# Mutating a minibinder against the GAF domain of AZC_3085

An arginine, long and positively charged, sits among the leucines, isoleucines and valines of a mostly helical site on our target, the GAF domain of the uncharacterized protein AZC_3085 from Azorhizobium caulinodans.

The target sequence is: DLSCLSPDLLARIADTFHLQRVSLFQVHEAEGRGIAATCVIDWRRPGLAFPAMTEGSHPPLTAAGGDPLLAQWAARRRRGETIIGRTRDLTGYLYGFFSHYGVVTFLTEPVMVHGRWWGHFCVDTPDAEHEWTAVERQAFKCIAAVLAGLL

Our starting binder, 65 residues long, is: MTPKEILKEPIKKLEGGDPDPTTVIKELLKEFSPDLSDEEIEELFEFFAKNNAVQFIIDLMKDKL

Co-folded model of the target and the binder:
Amino acid sequence: DLSCLSPDLLARIADTFHLQRVSLFQVHEAEGRGIAATCVIDWRRPGLAFPAMTEGSHPPLTAAGGDPLLAQWAARRRRGETIIGRTRDLTGYLYGFFSHYGVVTFLTEPVMVHGRWWGHFCVDTPDAEHEWTAVERQAFKCIAAVLAGLL
Amino acid sequence: MTPKEILKEPIKKLEGGDPDPTTVIKELLKEFSPDLSDEEIEELFEFFAKNNAVQFIIDLMKDKL
């Protein structure tokens, strides 16, 4: 039950890890056999100039023209793999999407429920040179695992 | 073992009034991080504690209490 992810709790996560945003996406089969994601939580530090990810609908990820990076990310996420990166290194649909929302440096951790890819937990910072330490990466894995246990 | 199964015992201990929730949280971190040494688990716990994030984990688990 996602109601446990209160704004106060999300703010504490953001303060702990010096983040500008904490978001949660649920994946689902889109009509027509693609994979889509819906942003179900988008906590943003006050003053962030970019749009909120929860407003409006997002198009299916695979339906965005078969972007090879999207397919690669889906395969990695299904394996439980953490994906870390910078928007400036992305291409195609992901570059456009992340740029539109002002994502600079990010970490995305898949949430696996009953062994199936449920969605992904995402965080980002405005610091283009941010490095996610091993301890921070494991902390996010633990957070995602606790979320999976509650879902 | 699924995350839900892993959470069962820690939730039960917290419900039962375990006097040392720090130990419960460290054991949980070990379960989710089996490749980390005891020293690395301590470092992870201290990272959460230094940043006031231990209560975050406790609050998430209390939704089951």
């Amino acid at each position: 039950d996602l109601s446990c992810l209160s704004p106060d709790l999300l703010a504490r996560i953001a303060d702990t890890f010096h983040l500008q945003r904490v978001s949660l996406f649920q994946v689902h089969e889109a009509e027509g056999r693609g994979i889509a994601a819906t942003c179900v939580i988008d906590w943003r530090r006050p003053g962030l100039a970019f749009p909120a990810m929860t407003e409006g609908s997002h198009p299916p990820l695979t339906a965005a023209g078969g972007d090879p990076l999207l397919a690669q990310w889906a395969a990695r996420r299904r394996r439980g793999e953490t994906i870390i990166g910078r928007t400036r290194d992305l291409t195609g649909y992901l570059y456009g999407f992340f740029s539109h929302y002002g994502v600079v440096t990010f970490l995305t951790e898949p949430v696996m429920v009953h062994g199936r890819w449920w969605g992904h937990f995402c965080v980002d910072t405005p610091d283009a040179e941010h490095e996610w330490t091993a301890v921070e990466r494991q902390a996010f894995k633990c957070i995602a695992a606790v979320l999976a246990g509650l879902l | 073992m699924t995350p839900k199964e892993i959470l069962k015992e820690p939730i039960k201990k917290l419900e039962g009034g375990d006097p040392d929730p720090t130990t419960v949280i460290k054991e949980l971190l070990k379960e989710f991080s089996p490749d980390l040494s005891d020293e690395e688990i301590e470092e992870l716990f201290e990272f959460f504690a230094k940043n006031n994030a231990v209560q975050f984990i406790i609050d998430l688990m209390k939704d089951k209490l």

All structures and binding effects here come from computation, not experiment. A script picks the binder mutations, and each design is compared with the parent, the best binder so far.

## Glutamate 43 to asparagine, phenylalanine 56 to tyrosine

In the parent, Glu43 on helix 3 touches target Val135, while Phe56 on helix 4 rests against target Leu9, Ile13 and Ile143. With these mutations, predicted affinity falls.

No reliable bound structure emerges. Tyrosine's hydroxyl may suit those nonpolar neighbors poorly, but either mutation could be responsible.

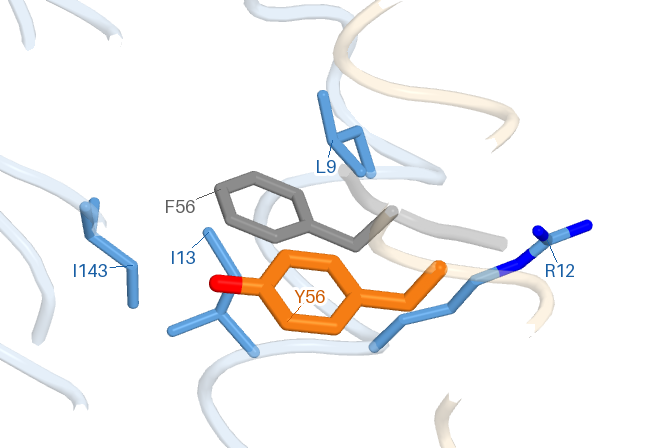
Binder phenylalanine 56 (old side chain, gray) to tyrosine (new, orange), with target Leu9, Arg12, Ile13 and Ile143 in blue. Here and below, any dashes link polar atoms that lie close in one sampled model; the discussion ignores those that don't recur across predictions.

## Asparagine 51 to arginine, aspartate 59 to lysine

Binder Asn51 touches target Thr16 and makes a backbone hydrogen bond to it, while binder Asp59 grazes target Arg12. The predicted effect of this pair is weaker binding.

The new pose is uncertain, though added positive charge near the target's arginine could be repulsive.

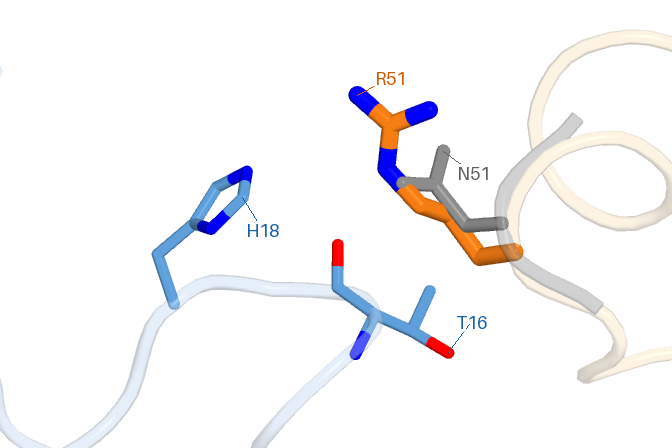
Binder asparagine 51 to arginine, overlaid on the parent's pose, near target Thr16 and His18.

## Lysine 4 to proline, leucine 44 to serine

Consider replacing Lys4, which skims target Gly149 and Leu151, and Leu44, which lies against target Val135, Gln138 and Ala139. Relative to the parent, computed affinity is lowered.

The binder cannot be placed reliably. Proline may disturb its first helix, and serine gives up leucine's hydrophobic surface.

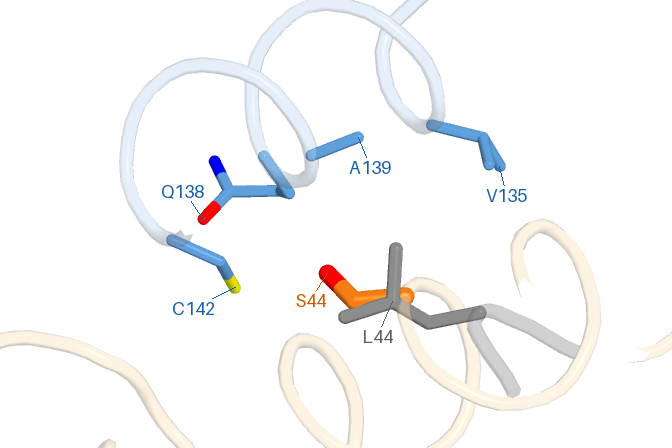
Binder leucine 44 to serine, beside target Val135, Gln138, Ala139 and Cys142.

## Serine 33 to asparagine, phenylalanine 47 to isoleucine

The parent's Ser33 hydrogen-bonds to target Gln138, and its Phe47 spans target Thr16, Phe17, Val135, Glu136 and Ala139. In a word, the prediction is worse.

The new contacts are unresolved, but isoleucine probably cannot bridge the target's helices as the broad ring does.

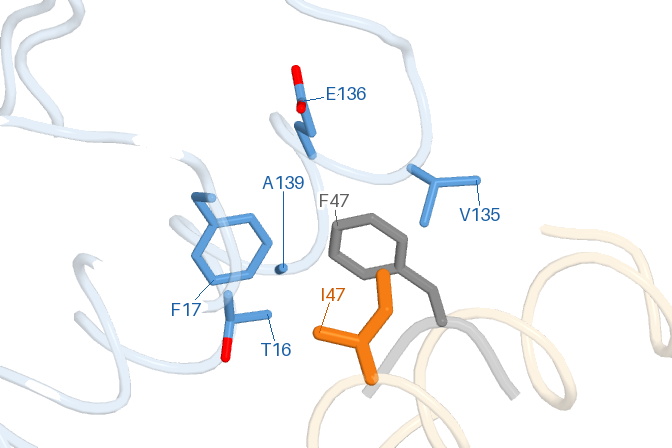
Binder phenylalanine 47 to isoleucine, among target Thr16, Phe17, Val135, Glu136 and Ala139.

## Leucine 44 to glutamate, phenylalanine 56 to leucine

Binder Leu44 meets target Val135, Gln138 and Ala139, and binder Phe56 covers target Leu9, Ile13 and Ile143. When both change, modelled affinity drops.

There is no dependable complex to inspect. Burying glutamate's charge against a largely nonpolar patch is one plausible cost.

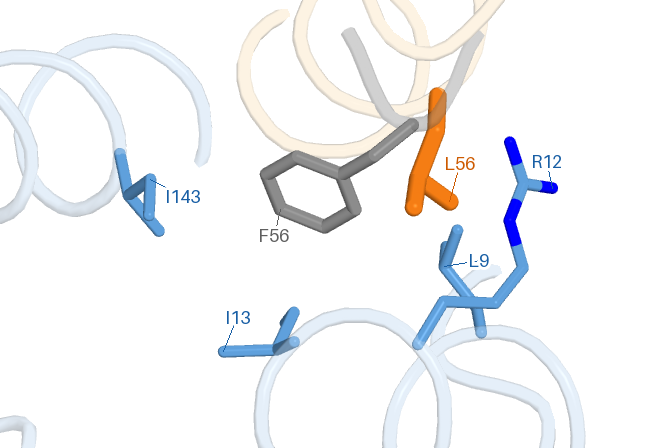
Binder phenylalanine 56 to leucine, overlaid on the parent's pose, near target Leu9, Arg12, Ile13 and Ile143.

## Phenylalanine 56 to tyrosine, lysine 64 to asparagine

The parent's Phe56 occupies that same leucine and isoleucine patch, while its Lys64 touches target Leu150 and hydrogen-bonds to that residue's backbone. The expected effect is that binding gets weaker.

The pose is again doubtful. Tyrosine 56 has now fared poorly with different partners, which casts suspicion on it without isolating it.

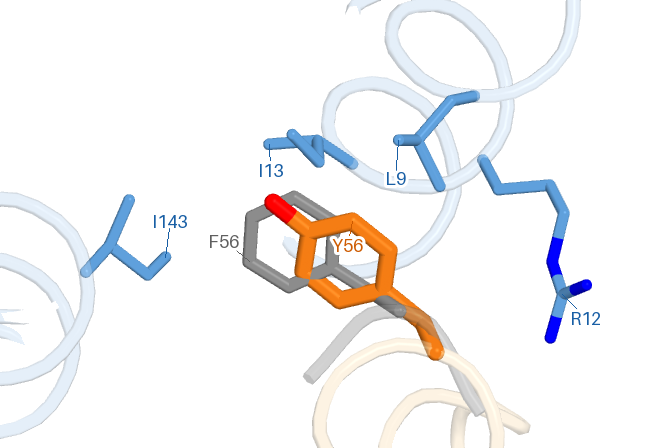
Binder phenylalanine 56 to tyrosine, facing target Leu9, Arg12, Ile13 and Ile143.

## Alanine 53 to glutamine, phenylalanine 56 to leucine

Consider these neighbors on binder helix 4: Ala53 brushes target Thr16, and Phe56 contacts target Leu9, Ile13 and Ile143. Mutating both lowers predicted affinity.

Glutamine may crowd a space that suits alanine, though without a trustworthy pose this is a guess.

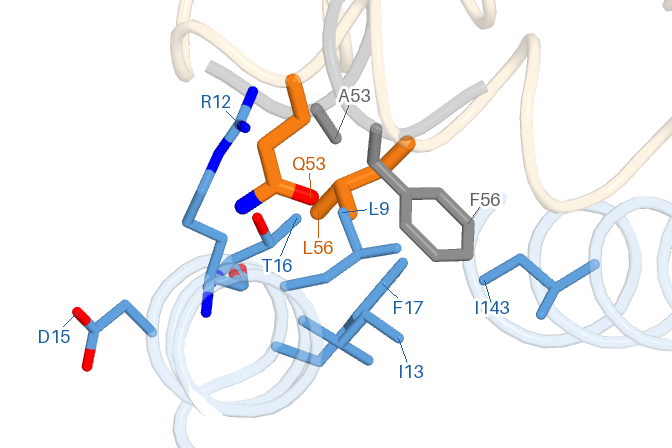
Binder alanine 53 to glutamine and phenylalanine 56 to leucine, overlaid on the parent's pose, near target Leu9, Ile13 and Thr16.

## Lysine 4 to leucine, leucine 60 to phenylalanine

Binder Lys4 just reaches target Gly149 and Leu151, whereas binder Leu60 nestles against target Val146 and Leu150. The computed verdict, in a word, is worse.

No clear binding arrangement appears. A rigid ring may be too bulky at position 60.

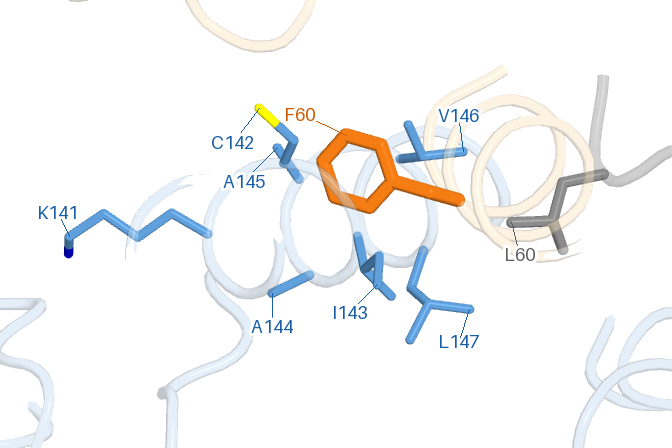
Binder leucine 60 to phenylalanine, overlaid on the parent's pose, near target Cys142, Ile143 and Val146.

## Lysine 4 to serine, leucine 44 to tyrosine

The parent's Lys4 lies at the fringe by target Gly149 and Leu151, and its Leu44 presses on target Val135, Gln138 and Ala139. Modified this way, the binder loses predicted affinity.

Its placement is uncertain, but tyrosine may overfill the space that leucine occupies.

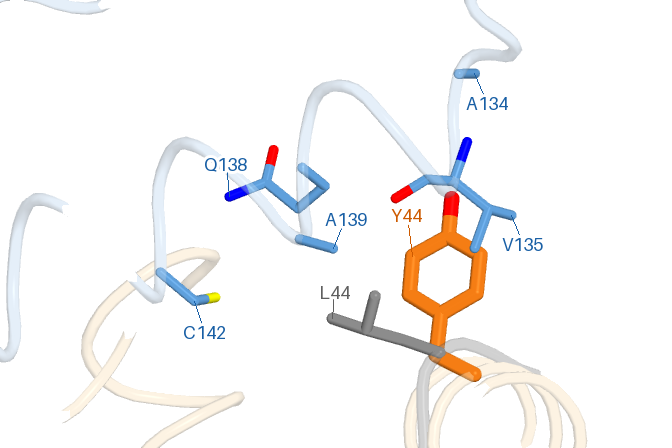
Binder leucine 44 to tyrosine, overlaid on the parent's pose, near target Val135, Gln138 and Ala139.

## Serine 33 to tyrosine, phenylalanine 56 to valine

Binder Ser33 hydrogen-bonds to target Gln138 from a loop, and binder Phe56 leans on target Leu9, Ile13 and Ile143. The predicted result is weaker binding.

No contacts can be assigned with confidence. Tyrosine might crowd the loop, while valine offers little reach and no polar group to compensate.

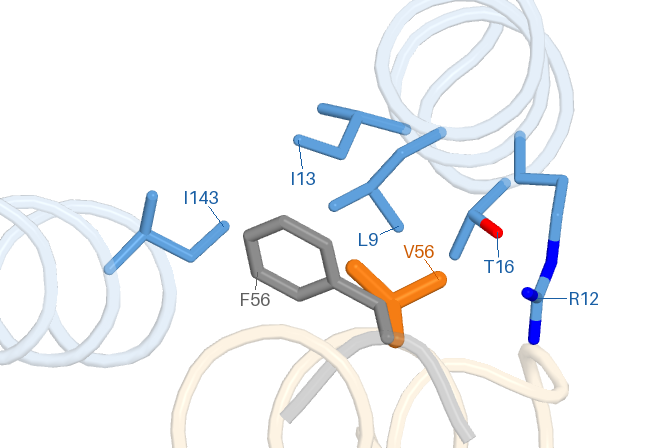
Binder phenylalanine 56 to valine, beside target Leu9, Arg12, Ile13, Thr16 and Ile143.

## Phenylalanine 32 to tyrosine, leucine 44 to tyrosine

Consider mutating Phe32, which touches target Ala145 and makes a backbone hydrogen bond to target Gln138, along with Leu44, the partner of target Val135, Gln138 and Ala139. Modelled affinity is lower than the parent's.

The geometry is unresolved. Still, designs with serine, glutamate or tyrosine at 44 all lose ground, suggesting a preference for a medium-sized nonpolar residue.

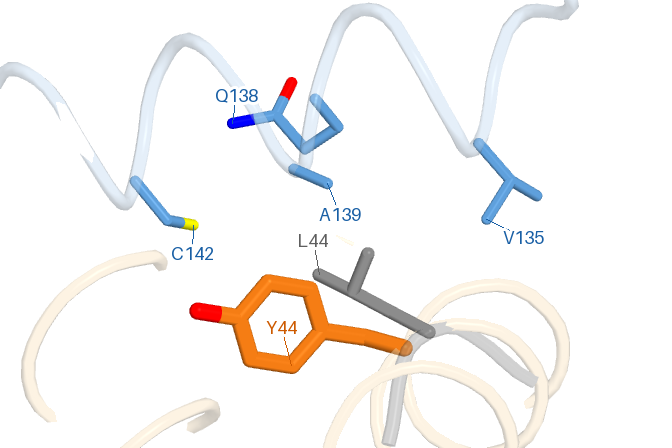
Binder leucine 44 to tyrosine, overlaid on the parent's pose, facing target Val135, Gln138, Ala139 and Cys142.

## Leucine 7 to glutamine, phenylalanine 56 to leucine

Leu7, on binder helix 1, has no lasting contact with the target, while binder Phe56 sits on target Leu9, Ile13 and Ile143. In short, the prediction is far better, and both mutations pass into the new parent.

Leu56 touches target Leu9, Arg12 and Ile13, and binder Met61 gains contact with target Val146. Binder Ser33 lets go of target Gln138, as binder Leu44 does of target Val135.

The smaller leucine may let helix 4 settle differently. Yet it also appears in earlier losing designs, so either its partners there were harmful or Gln7 matters here. Gln7 makes no persistent target contact, so the interface does not explain its role.

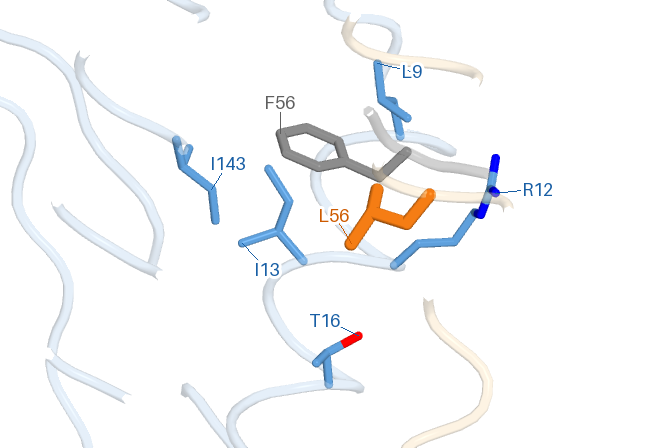
Binder phenylalanine 56 to leucine, with target Leu9, Arg12, Ile13, Thr16 and Ile143.

## Serine 33 to phenylalanine, leucine 36 to tryptophan

In this parent, Ser33 grazes target Cys142 and Leu36 rests on target Gln138. With both loop residues made aromatic, predicted affinity falls sharply.

Phe33 reaches target Lys141 and Cys142, and Trp36 still meets Gln138. These contacts do not explain the loss; perhaps the large rings strain the loop.

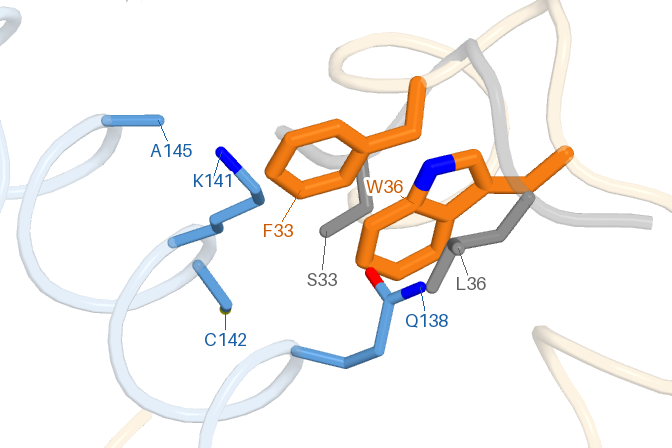
Binder serine 33 to phenylalanine and leucine 36 to tryptophan, beside target Gln138, Lys141, Cys142 and Ala145.

## Glutamate 43 to tyrosine, lysine 64 to arginine

Binder Glu43 and Lys64 only brush target Val135 and Gly149, respectively. Replacing them is predicted to give much weaker binding.

With no credible pose, the cause is unclear. Light contact evidently does not guarantee that a position is free to change.

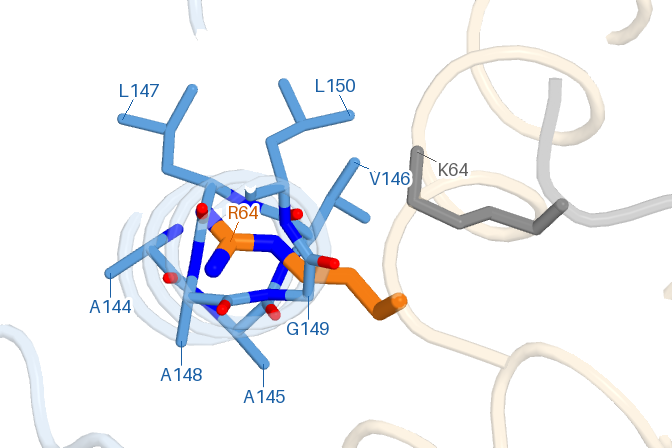
Binder lysine 64 to arginine, overlaid on the parent's pose, near target Val146, Gly149 and Leu150.

## Phenylalanine 32 to alanine, aspartate 59 to glutamate

Consider changing Phe32, which now covers target Ala145 and Val146, and Asp59, which now forms a salt bridge with target Arg12. Computed affinity is greatly lowered.

Ala32 scarcely reaches target Cys142 and Ala145, and Glu59 touches target Leu9 in place of the salt bridge. Binder Leu56 loses target Arg12, although binder Leu60 gains target Val146. Both the missing ring and the lost ion pair probably matter: keeping a charge need not keep its geometry.

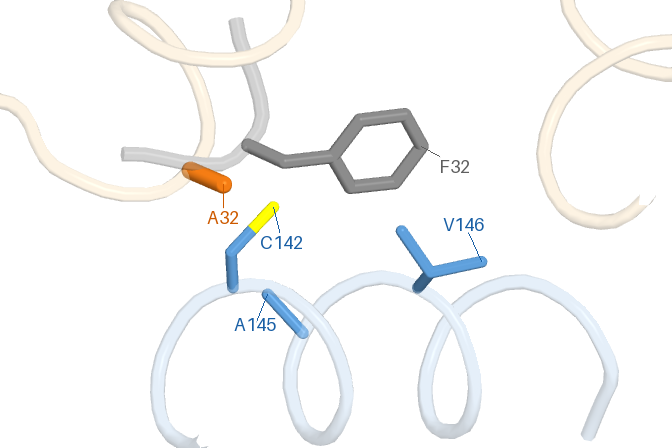
Binder phenylalanine 32 to alanine, opposite target Cys142, Ala145 and Val146.

## Leucine 56 to threonine, lysine 64 to asparagine

The parent's Leu56 contacts target Leu9, Arg12 and Ile13, and its Lys64 skims target Gly149. In a word, the prediction is better, and this design becomes the parent.

Thr56 lies against target Arg12 and hydrogen-bonds to it. Asn64 hydrogen-bonds to the target backbone at Val146 and Leu150 while touching Gly149 and Leu150. Binder Phe47, Leu60 and Asp63 gain target Thr16, Ile13 and Cys4, respectively, while binder Leu44 loses target Gln138.

Short polar side chains plausibly allow a closer fit. Neither earns sole credit, and Asn64 earlier belonged to a losing design with Tyr56.

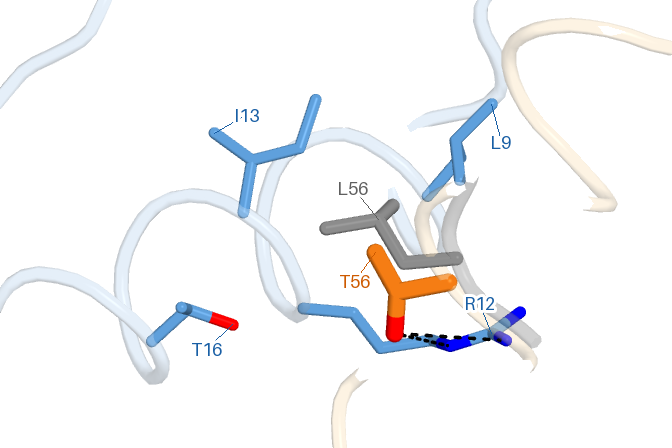
Binder leucine 56 to threonine, beside target Leu9, Arg12, Ile13 and Thr16.

## Lysine 4 to arginine, threonine 56 to phenylalanine

Binder Lys4 now rests on target Gly149, and binder Thr56 hydrogen-bonds to target Arg12. With these mutations, modelled affinity falls steeply.

Arg4 only grazes target His114 and Gly149. Phe56 touches target Leu9, Arg12, Ile13 and Ile143, but the hydrogen bond is gone. Binder Leu44 regains target Gln138, while binder Leu60 loses target Ile13. The ring may keep Leu60 from settling in, though Arg4 could share the blame.

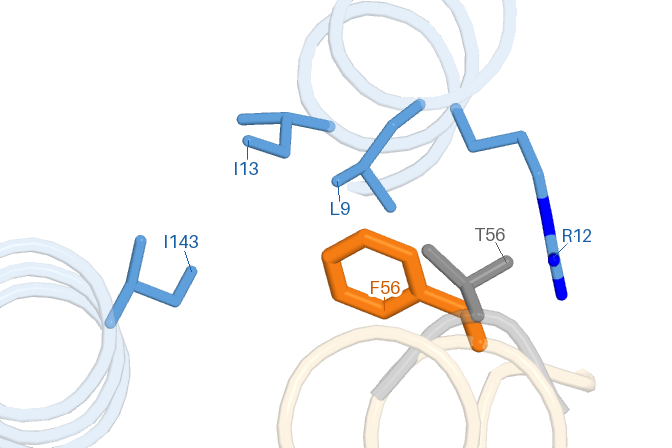
Binder threonine 56 to phenylalanine, with target Leu9, Arg12, Ile13 and Ile143.

## What this target wants from a binder

The best design carries leucine 7 to glutamine, phenylalanine 56 to threonine and lysine 64 to asparagine. It is predicted to bind far better than the starting binder, with a confidently modelled interface.

Its sequence is: MTPKEIQKEPIKKLEGGDPDPTTVIKELLKEFSPDLSDEEIEELFEFFAKNNAVQTIIDLMKDNL

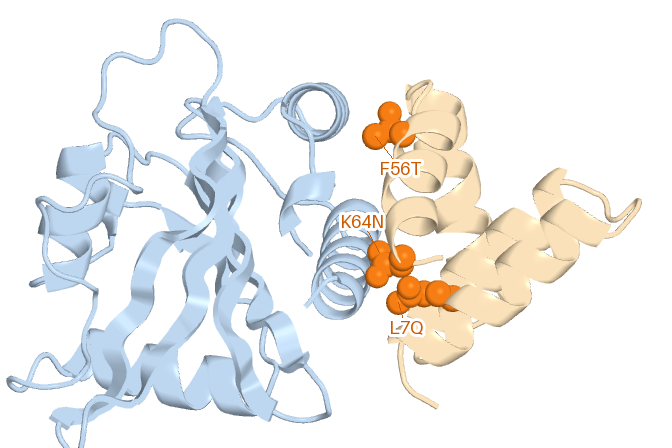
The whole final complex, with the target pale blue, the binder pale orange and side chains that differ from the start as orange spheres.

The predictions favor a hydrophobic center. Binder Phe32 covers target Ala145 and Val146, and binder Phe47 bridges target Thr16, Phe17, Val135 and Glu136. Binder Leu44 fits against target Ala139, while binder Leu60 meets target Leu9, Ile13, Ile143 and Val146, sharing the last with binder Met61.

Around that center, they favor short side chains: Thr56 and Asp59 to engage target Arg12, Asn64 to hydrogen-bond to the target backbone, and Ala53 beside target Thr16. Binder Gln7 accompanies the large gain for reasons unknown.

They disfavor designs that remove the rings at binder positions 32 or 47, introduce rings at 33, 36, 44, 56 or 60, make 44 polar, or lengthen or reverse the charge of Asp59. Because every design changes a pair of residues, each single-position preference remains an inference.